# Designing a nanobody against a DUF2577 family protein

The target is a DUF2577 family protein from Bacillales, possibly a single domain of it: MSSDNITELAKLFKERDNPFQLGIQKGEIISVNPLEIRLSEAVILKSKHLTLSYTFSLLDKQPGQKVILIPTTSHQHYFVIDRVG

The starting binder is a 120-residue nanobody: QVQLQESGGGLVQPGGSLRLSCTASESIFSLYGMGWYRQISGKERELVAWIPTGGGRTDYSDSVKGRFTITRDNTKNTVYLQMNSLKRGDTAVYYCNADRLREDSVEEIWGQGTQVTVSS

Co-folded model of the target and the binder:
Amino acid sequence: MSSDNITELAKLFKERDNPFQLGIQKGEIISVNPLEIRLSEAVILKSKHLTLSYTFSLLDKQPGQKVILIPTTSHQHYFVIDRVG
Amino acid sequence: QVQLQESGGGLVQPGGSLRLSCTASESIFSLYGMGWYRQISGKERELVAWIPTGGGRTDYSDSVKGRFTITRDNTKNTVYLQMNSLKRGDTAVYYCNADRLREDSVEEIWGQGTQVTVSS
């Protein structure tokens, strides 16, 4: 398969695919009330994007804390599992 | 250019019901979460109800839980907000909103708003 054909296939996948990585991700709390979690420089998750584990919902939360996130397959919703110890 | 069109607002007495509709100009349900915000006069716009795409749970503000229900009809590209047991404090402009999280940006679409007035 030529390098030109590989390049064209890569462009097709990039145009159609969500580039998010699968699996566990980290975020950082930037606000507590309301809860906001930074996923990347340009992406801040709001409460509508989040479901908190019971354990995390009970913790004292502070900006700057790192958290463990699990996305849905579409990466349009995130489960906050716990803080990073 | 996806556009959102709200309908169903109006005047209703306390204790009454209304159903708001928001129709997207094209199919967006596999890519966007959708929901409703409201702006009560003199206050900041606040989330009312949210339905995520691809899984997750519906979300409601505490002030509307048990009274409002959000649903989605994928075949009509439409999201509904059923508002029961309406109170004078629910008087606001209601906005449909859709968002999509991307790796390095957030896409957000707003409707023009529909007025809901709860008055005797």

Residues are numbered sequentially along each chain, not by an antibody scheme. All structures and changes in binding described here come from computation, not from measurement.

## The site

The target offers a short helix (Ser47, Lys48, His49), a stretch from Ser40 to Leu45, and a loop running through Ser74 and Gln76 into a strand bearing His77 and Tyr78.

At the start, target Lys48 forms a salt bridge with binder Asp99, hydrogen-bonds to Tyr37 and Asn97, and rests against Leu47 and Trp50. In the binder's CDR3, Leu101 lies against target His49, Gln76 and Tyr78, while Glu103 and Val106 reach target Ser40 and Val43. In CDR2, Pro52 and Thr53 meet target His77 and Gln76.

All edits are to the binder. Each mutant is compared with the parent sequence, meaning the best design so far.

## CDR2 and the far end of CDR3

With Trp50Arg + Val106Pro, predicted binding is much weaker. Trp50 normally covers target Lys48 and Val106 touches target Val43, but the mutant cannot be placed on the target with confidence. Arginine brings positive charge toward a lysine, and proline restricts the backbone, so either could be responsible.

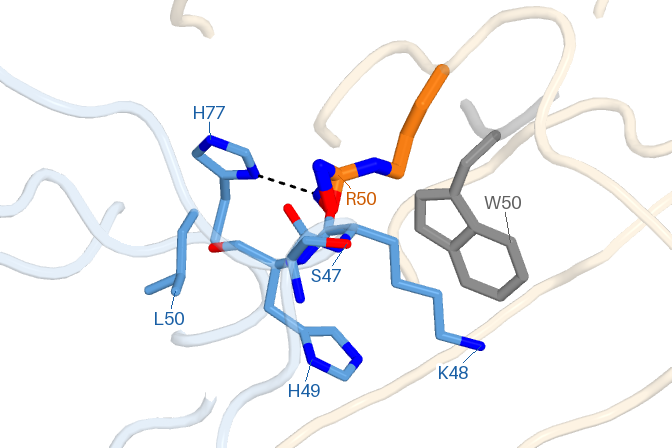
Trp50Arg near target Ser47, Lys48 and His49, with the old side chain gray, the new one orange and target residues blue, as in all close-ups. Throughout, dashed lines are the polar contacts of just the one model drawn; the text follows the consensus of the predictions, so the two can differ.

Gly56Leu + Asp104Arg comes out behind in the prediction. Gly56 grazes target Thr72 and His77, whereas leucine finds no lasting partner, and position 104 only skims target Ala42 and Val43 with either charge. Binder Leu101 gains target Leu45, but Pro52 loses target His77. Glycine allows backbone angles that other residues resist, so the cost may lie in the shape of CDR2.

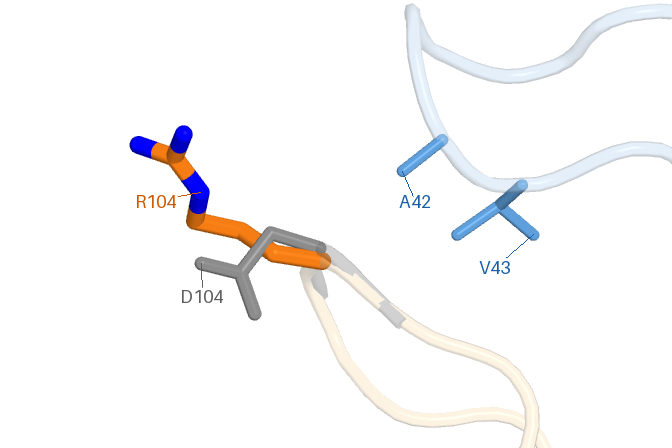
Asp104Arg beside target Ala42 and Val43.

Predicted binding weakens sharply for Gly56Thr + Val106Trp. Thr56 makes no consistent contact. Trp106 gives up valine's contact with target Val43, instead hydrogen-bonding to the backbone of Ile44 and leaning on His49. The binder shifts, and its Leu101 trades packing on target His49 and Gln76 for Val43. The large ring seems to win its contacts by displacing existing ones.

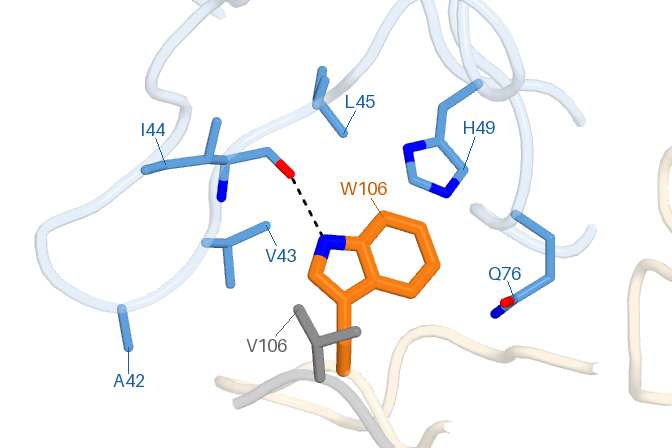
Val106Trp among target Val43, Ile44, Leu45 and His49.

## Around Gln76 and Lys48

Thr53Lys + Arg102Glu leaves predicted binding about unchanged, and the parent sequence stays. Lys53 rests on target Gln76 as threonine does and adds a hydrogen bond from its backbone to target Ser74. Position 102 hardly reaches target Val43 before or after, which may be why reversing its charge is tolerated.

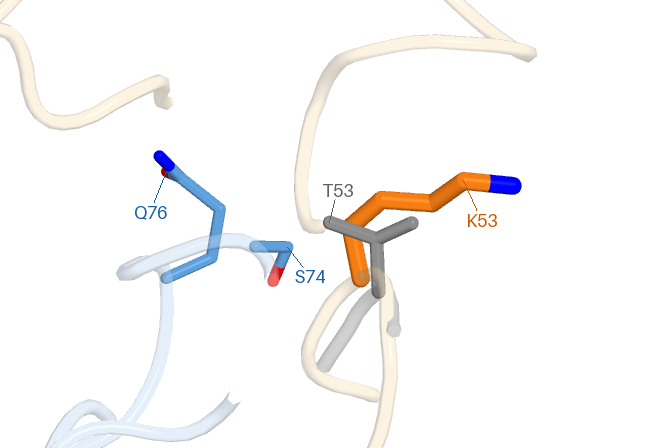
Thr53Lys next to target Ser74 and Gln76.

The mutant Asn97Met + Leu101Arg falls far behind in the prediction. It has no reliable pose, so only the old contacts can guide us. Methionine cannot reproduce the hydrogen bond from Asn97 to target Lys48, and arginine puts a long, charged group where leucine fits against target His49, Gln76 and Tyr78.

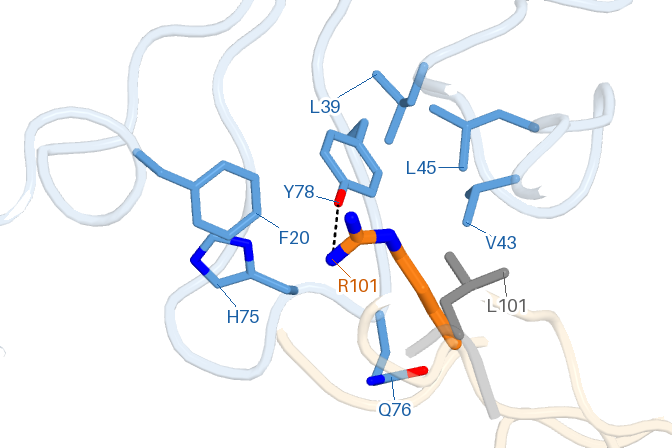
Leu101Arg with target Val43, Leu45, Gln76 and Tyr78.

For Gly56Asn + Asn97Ser, predicted binding is weaker. Asn56 loses glycine's light touch on the target, and Ser97, probably too short, drops the hydrogen bond to target Lys48. Binder Leu101 picks up target Leu45, apparently without making up the difference.

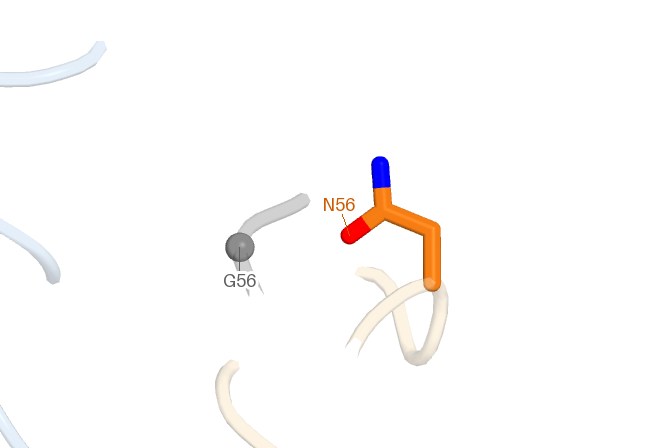
Gly56Asn, with the old binder superimposed on the new pose and no target residue near enough to draw.

Trp50Arg + Leu101Ile also comes out behind. Ile101 keeps leucine's contacts and adds target Leu45, although binder Pro52 loses target His77. Arg50 still lies along target Lys48 and hydrogen-bonds to its backbone, but two positive charges now sit close together. Repulsion is a plausible cause of the setback. Since this mutant does have a pose, Arg50 alone may not explain its absence when paired with Pro106.

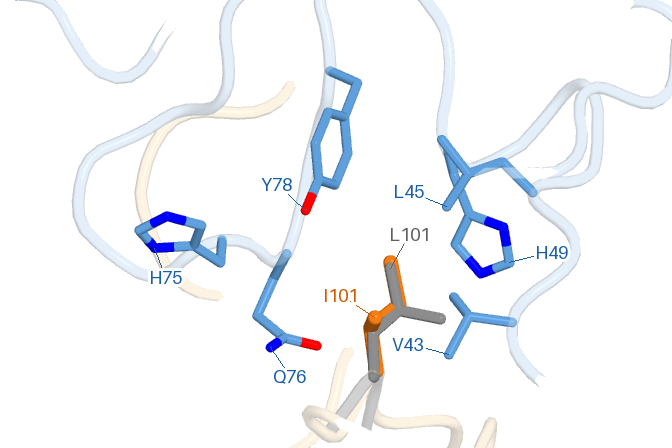
Leu101Ile against target Leu45, His49, Gln76 and Tyr78.

## The middle of CDR3 and the outer loops

Leu31Ser + Asp99Ser makes predicted binding far weaker. No dependable pose emerges. Leu31, in CDR1, only brushes target Gln76, whereas Asp99 supplies the salt bridge to target Lys48 and a hydrogen bond to His49. Losing that negative charge is the likelier cause, though the edits are not tested apart.

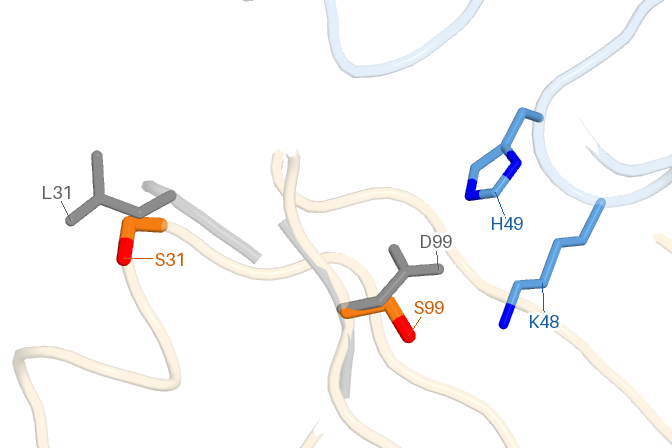
Asp99Ser and Leu31Ser near target Lys48 and His49, with the mutant superimposed on the parent's pose.

Gly55Asp + Arg100Lys comes out roughly level in the prediction and is not adopted. Asp55 settles against target Thr72, which glycine only grazes, while binder Pro52 loses target His77. Lys100 keeps arginine's charge and its marginal contact with target Gln76.

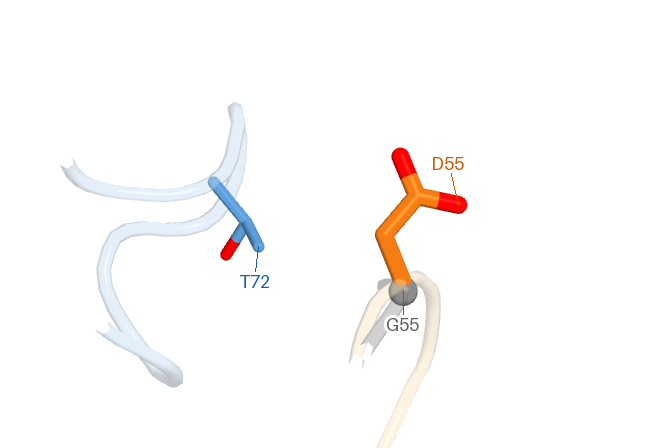
Gly55Asp beside target Thr72.

With Asp99Glu + Arg100His, predicted binding is stronger. Glu99 retains the salt bridge to target Lys48 and the hydrogen bond to His49, though it no longer packs against that histidine. His100, like arginine, scarcely touches target Gln76. The gains appear in CDR2, where binder Arg57 hydrogen-bonds to the backbone of target Ser47, and Asp59 both bonds to and rests on that serine.

The longer acid may let the binder seat differently while holding the lysine, but removing a positive charge at position 100 could matter too. Both edits enter the parent sequence.

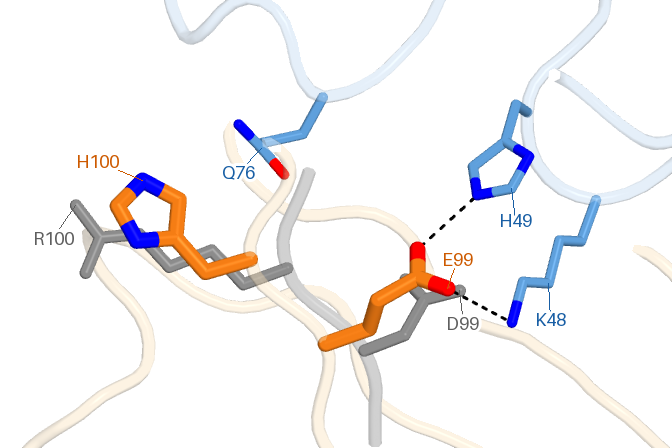
Asp99Glu and Arg100His facing target Lys48, His49 and Gln76.

## From the Ser40 edge across to CDR2

Asp104Gly + Ser105Ala comes out behind the new parent sequence in the prediction. In that parent, Asp104 is well engaged: despite the nearby negative charge of target Glu41, it hydrogen-bonds to Ser40 and to the backbone of Glu41 and Ala42. Glycine loses these bonds, and binder Glu103 also lets go of target Ser40. Position 105 stays peripheral, which points to the missing aspartate as the likely cause.

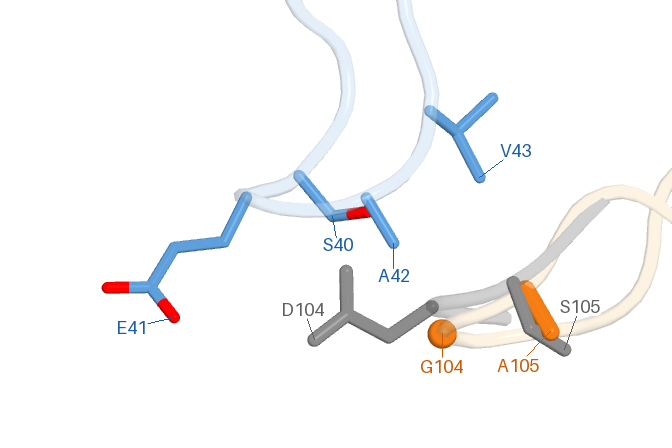
Asp104Gly and Ser105Ala along target Ser40, Glu41, Ala42 and Val43.

Predicted binding is much weaker with Trp50Ala + Arg102Ser. The mutant lacks a trustworthy pose. Arg102 has little contact with the target, and an earlier edit there was tolerated, so suspicion falls on position 50. Alanine is far too small to cover the hydrocarbon stem of target Lys48 as tryptophan can.

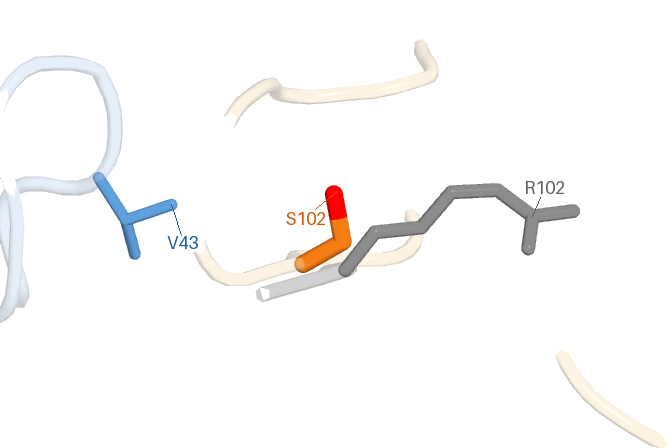
Arg102Ser near target Val43, with the mutant superimposed on the parent's pose.

Pro52Gln + Gly56Ser gives weaker predicted binding. Pro52 only skims target His77 in this parent, while glutamine lies against target Gln76 and hydrogen-bonds to its backbone. Ser56 loses glycine's faint contacts. Binder Arg57 gains target His77 but loses its bond to the Ser47 backbone, and binder Thr53 loses the backbone bond it now makes to target Ser74. Replacing both a proline and a glycine may reshape CDR2 at the expense of its other contacts.

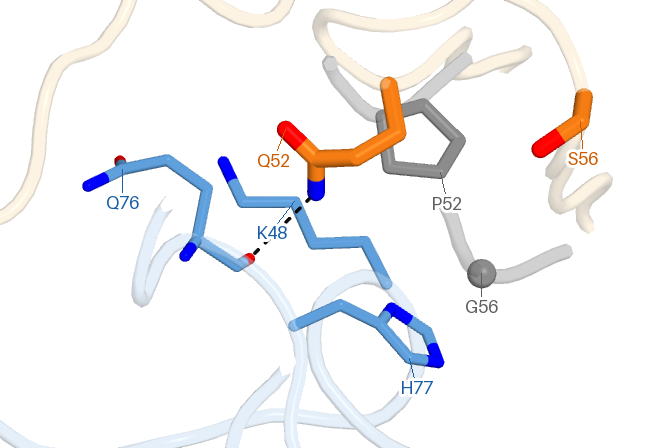
Pro52Gln and Gly56Ser near target Lys48, Gln76 and His77.

Leu101His + Asp104Trp lands far behind in the prediction. His101 hydrogen-bonds to target His49 and keeps the backbone bond to Gln76, but stops packing on that glutamine. Trp104 merely leans on target Ser40, giving up the aspartate's hydrogen bonds, and binder Glu103 loses its own bond there. A bulky ring appears to be a poor match for this polar edge.

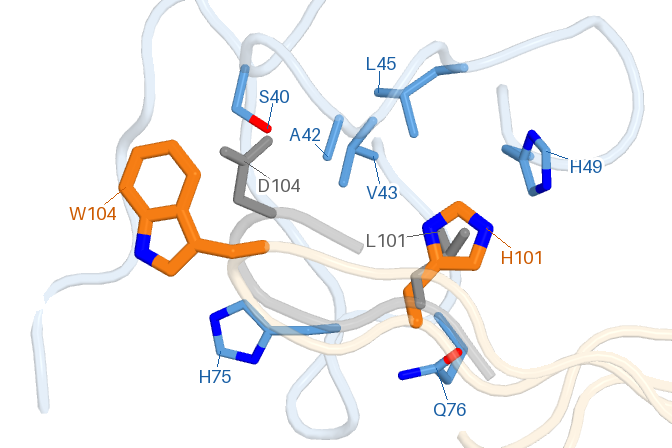
Leu101His and Asp104Trp with target Ser40, Ala42, His49 and Gln76.

Leu31Thr + Thr53Val comes out ahead in the prediction. Thr31 remains at the fringe of target Gln76. Val53, which has a methyl in place of threonine's hydroxyl, keeps both the packing on Gln76 and the backbone bond to target Ser74. Binder His100 now also packs against Gln76. A snugger fit around the glutamine is possible, but the contacts do not show which edit helps. Both are carried into the parent sequence.

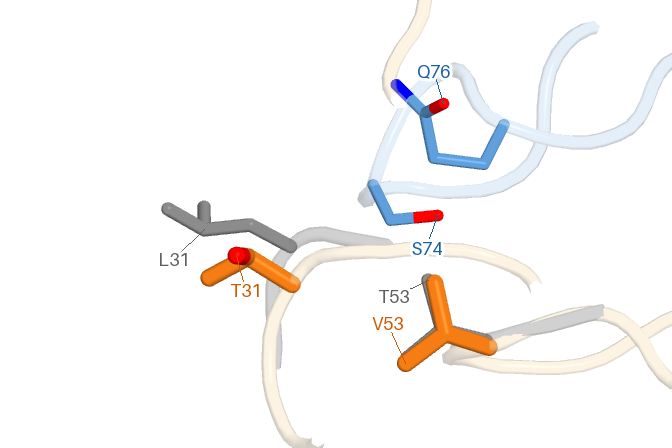
Thr53Val and Leu31Thr by target Ser74 and Gln76.

With Gly56Val + Leu101His, predicted binding is far weaker. Val56 rests on target His77 and Phe79, more than glycine manages, and binder Pro52 regains His77. His101 adds hydrogen bonds to target Gln76 and the His75 backbone, but exchanges leucine's contact with His49 for Val43. Meanwhile, binder Asp104 loses its hold on target Ser40 and the Glu41 backbone. The new contacts seem not to repay this disturbance of CDR3.

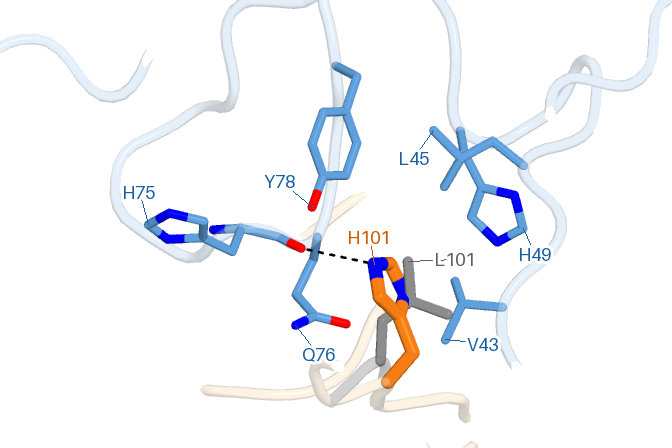
Leu101His among target Val43, His49, His75 and Gln76.

## What the site asks of a binder

The best design carries Leu31Thr + Thr53Val + Asp99Glu + Arg100His. Its predicted binding is stronger than that of the starting nanobody, and its interface is modelled with confidence.

Its sequence is: QVQLQESGGGLVQPGGSLRLSCTASESIFSTYGMGWYRQISGKERELVAWIPVGGGRTDYSDSVKGRFTITRDNTKNTVYLQMNSLKRGDTAVYYCNAEHLREDSVEEIWGQGTQVTVSS

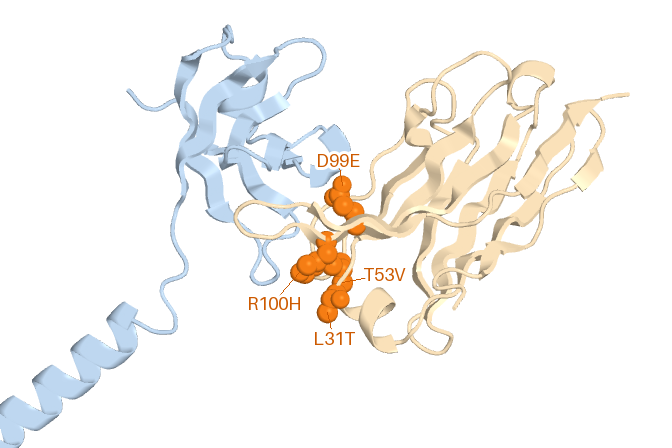
The whole final complex, with the target pale blue, the binder pale orange and side chains that differ from the start as orange spheres.

The predictions favor a binder built around target Lys48. That means an acid at position 99 (glutamate in the best design), a broad uncharged ring at Trp50, and a hydrogen bond from Tyr37. Binder Arg57 and Asp59 extend this polar network to target Ser47.

Against target His49 and Gln76, they favor an aliphatic side chain at position 101, with Val53 and His100 also flanking the glutamine. At target Ser40 to Ala42, they favor the compact, hydrogen-bonding Asp104, supported by the backbone of Glu103. Binder positions 55 and 102 appear more forgiving.

The changes to avoid are a positive or tiny residue at binder position 50, loss of the acid at 99, arginine or histidine at 101, and tryptophan or proline at 106. Asn97 and Gly56 are also safer kept, since every mutant that replaces either falls behind in the prediction. Because all edits come in pairs, these preferences for single positions remain inferences.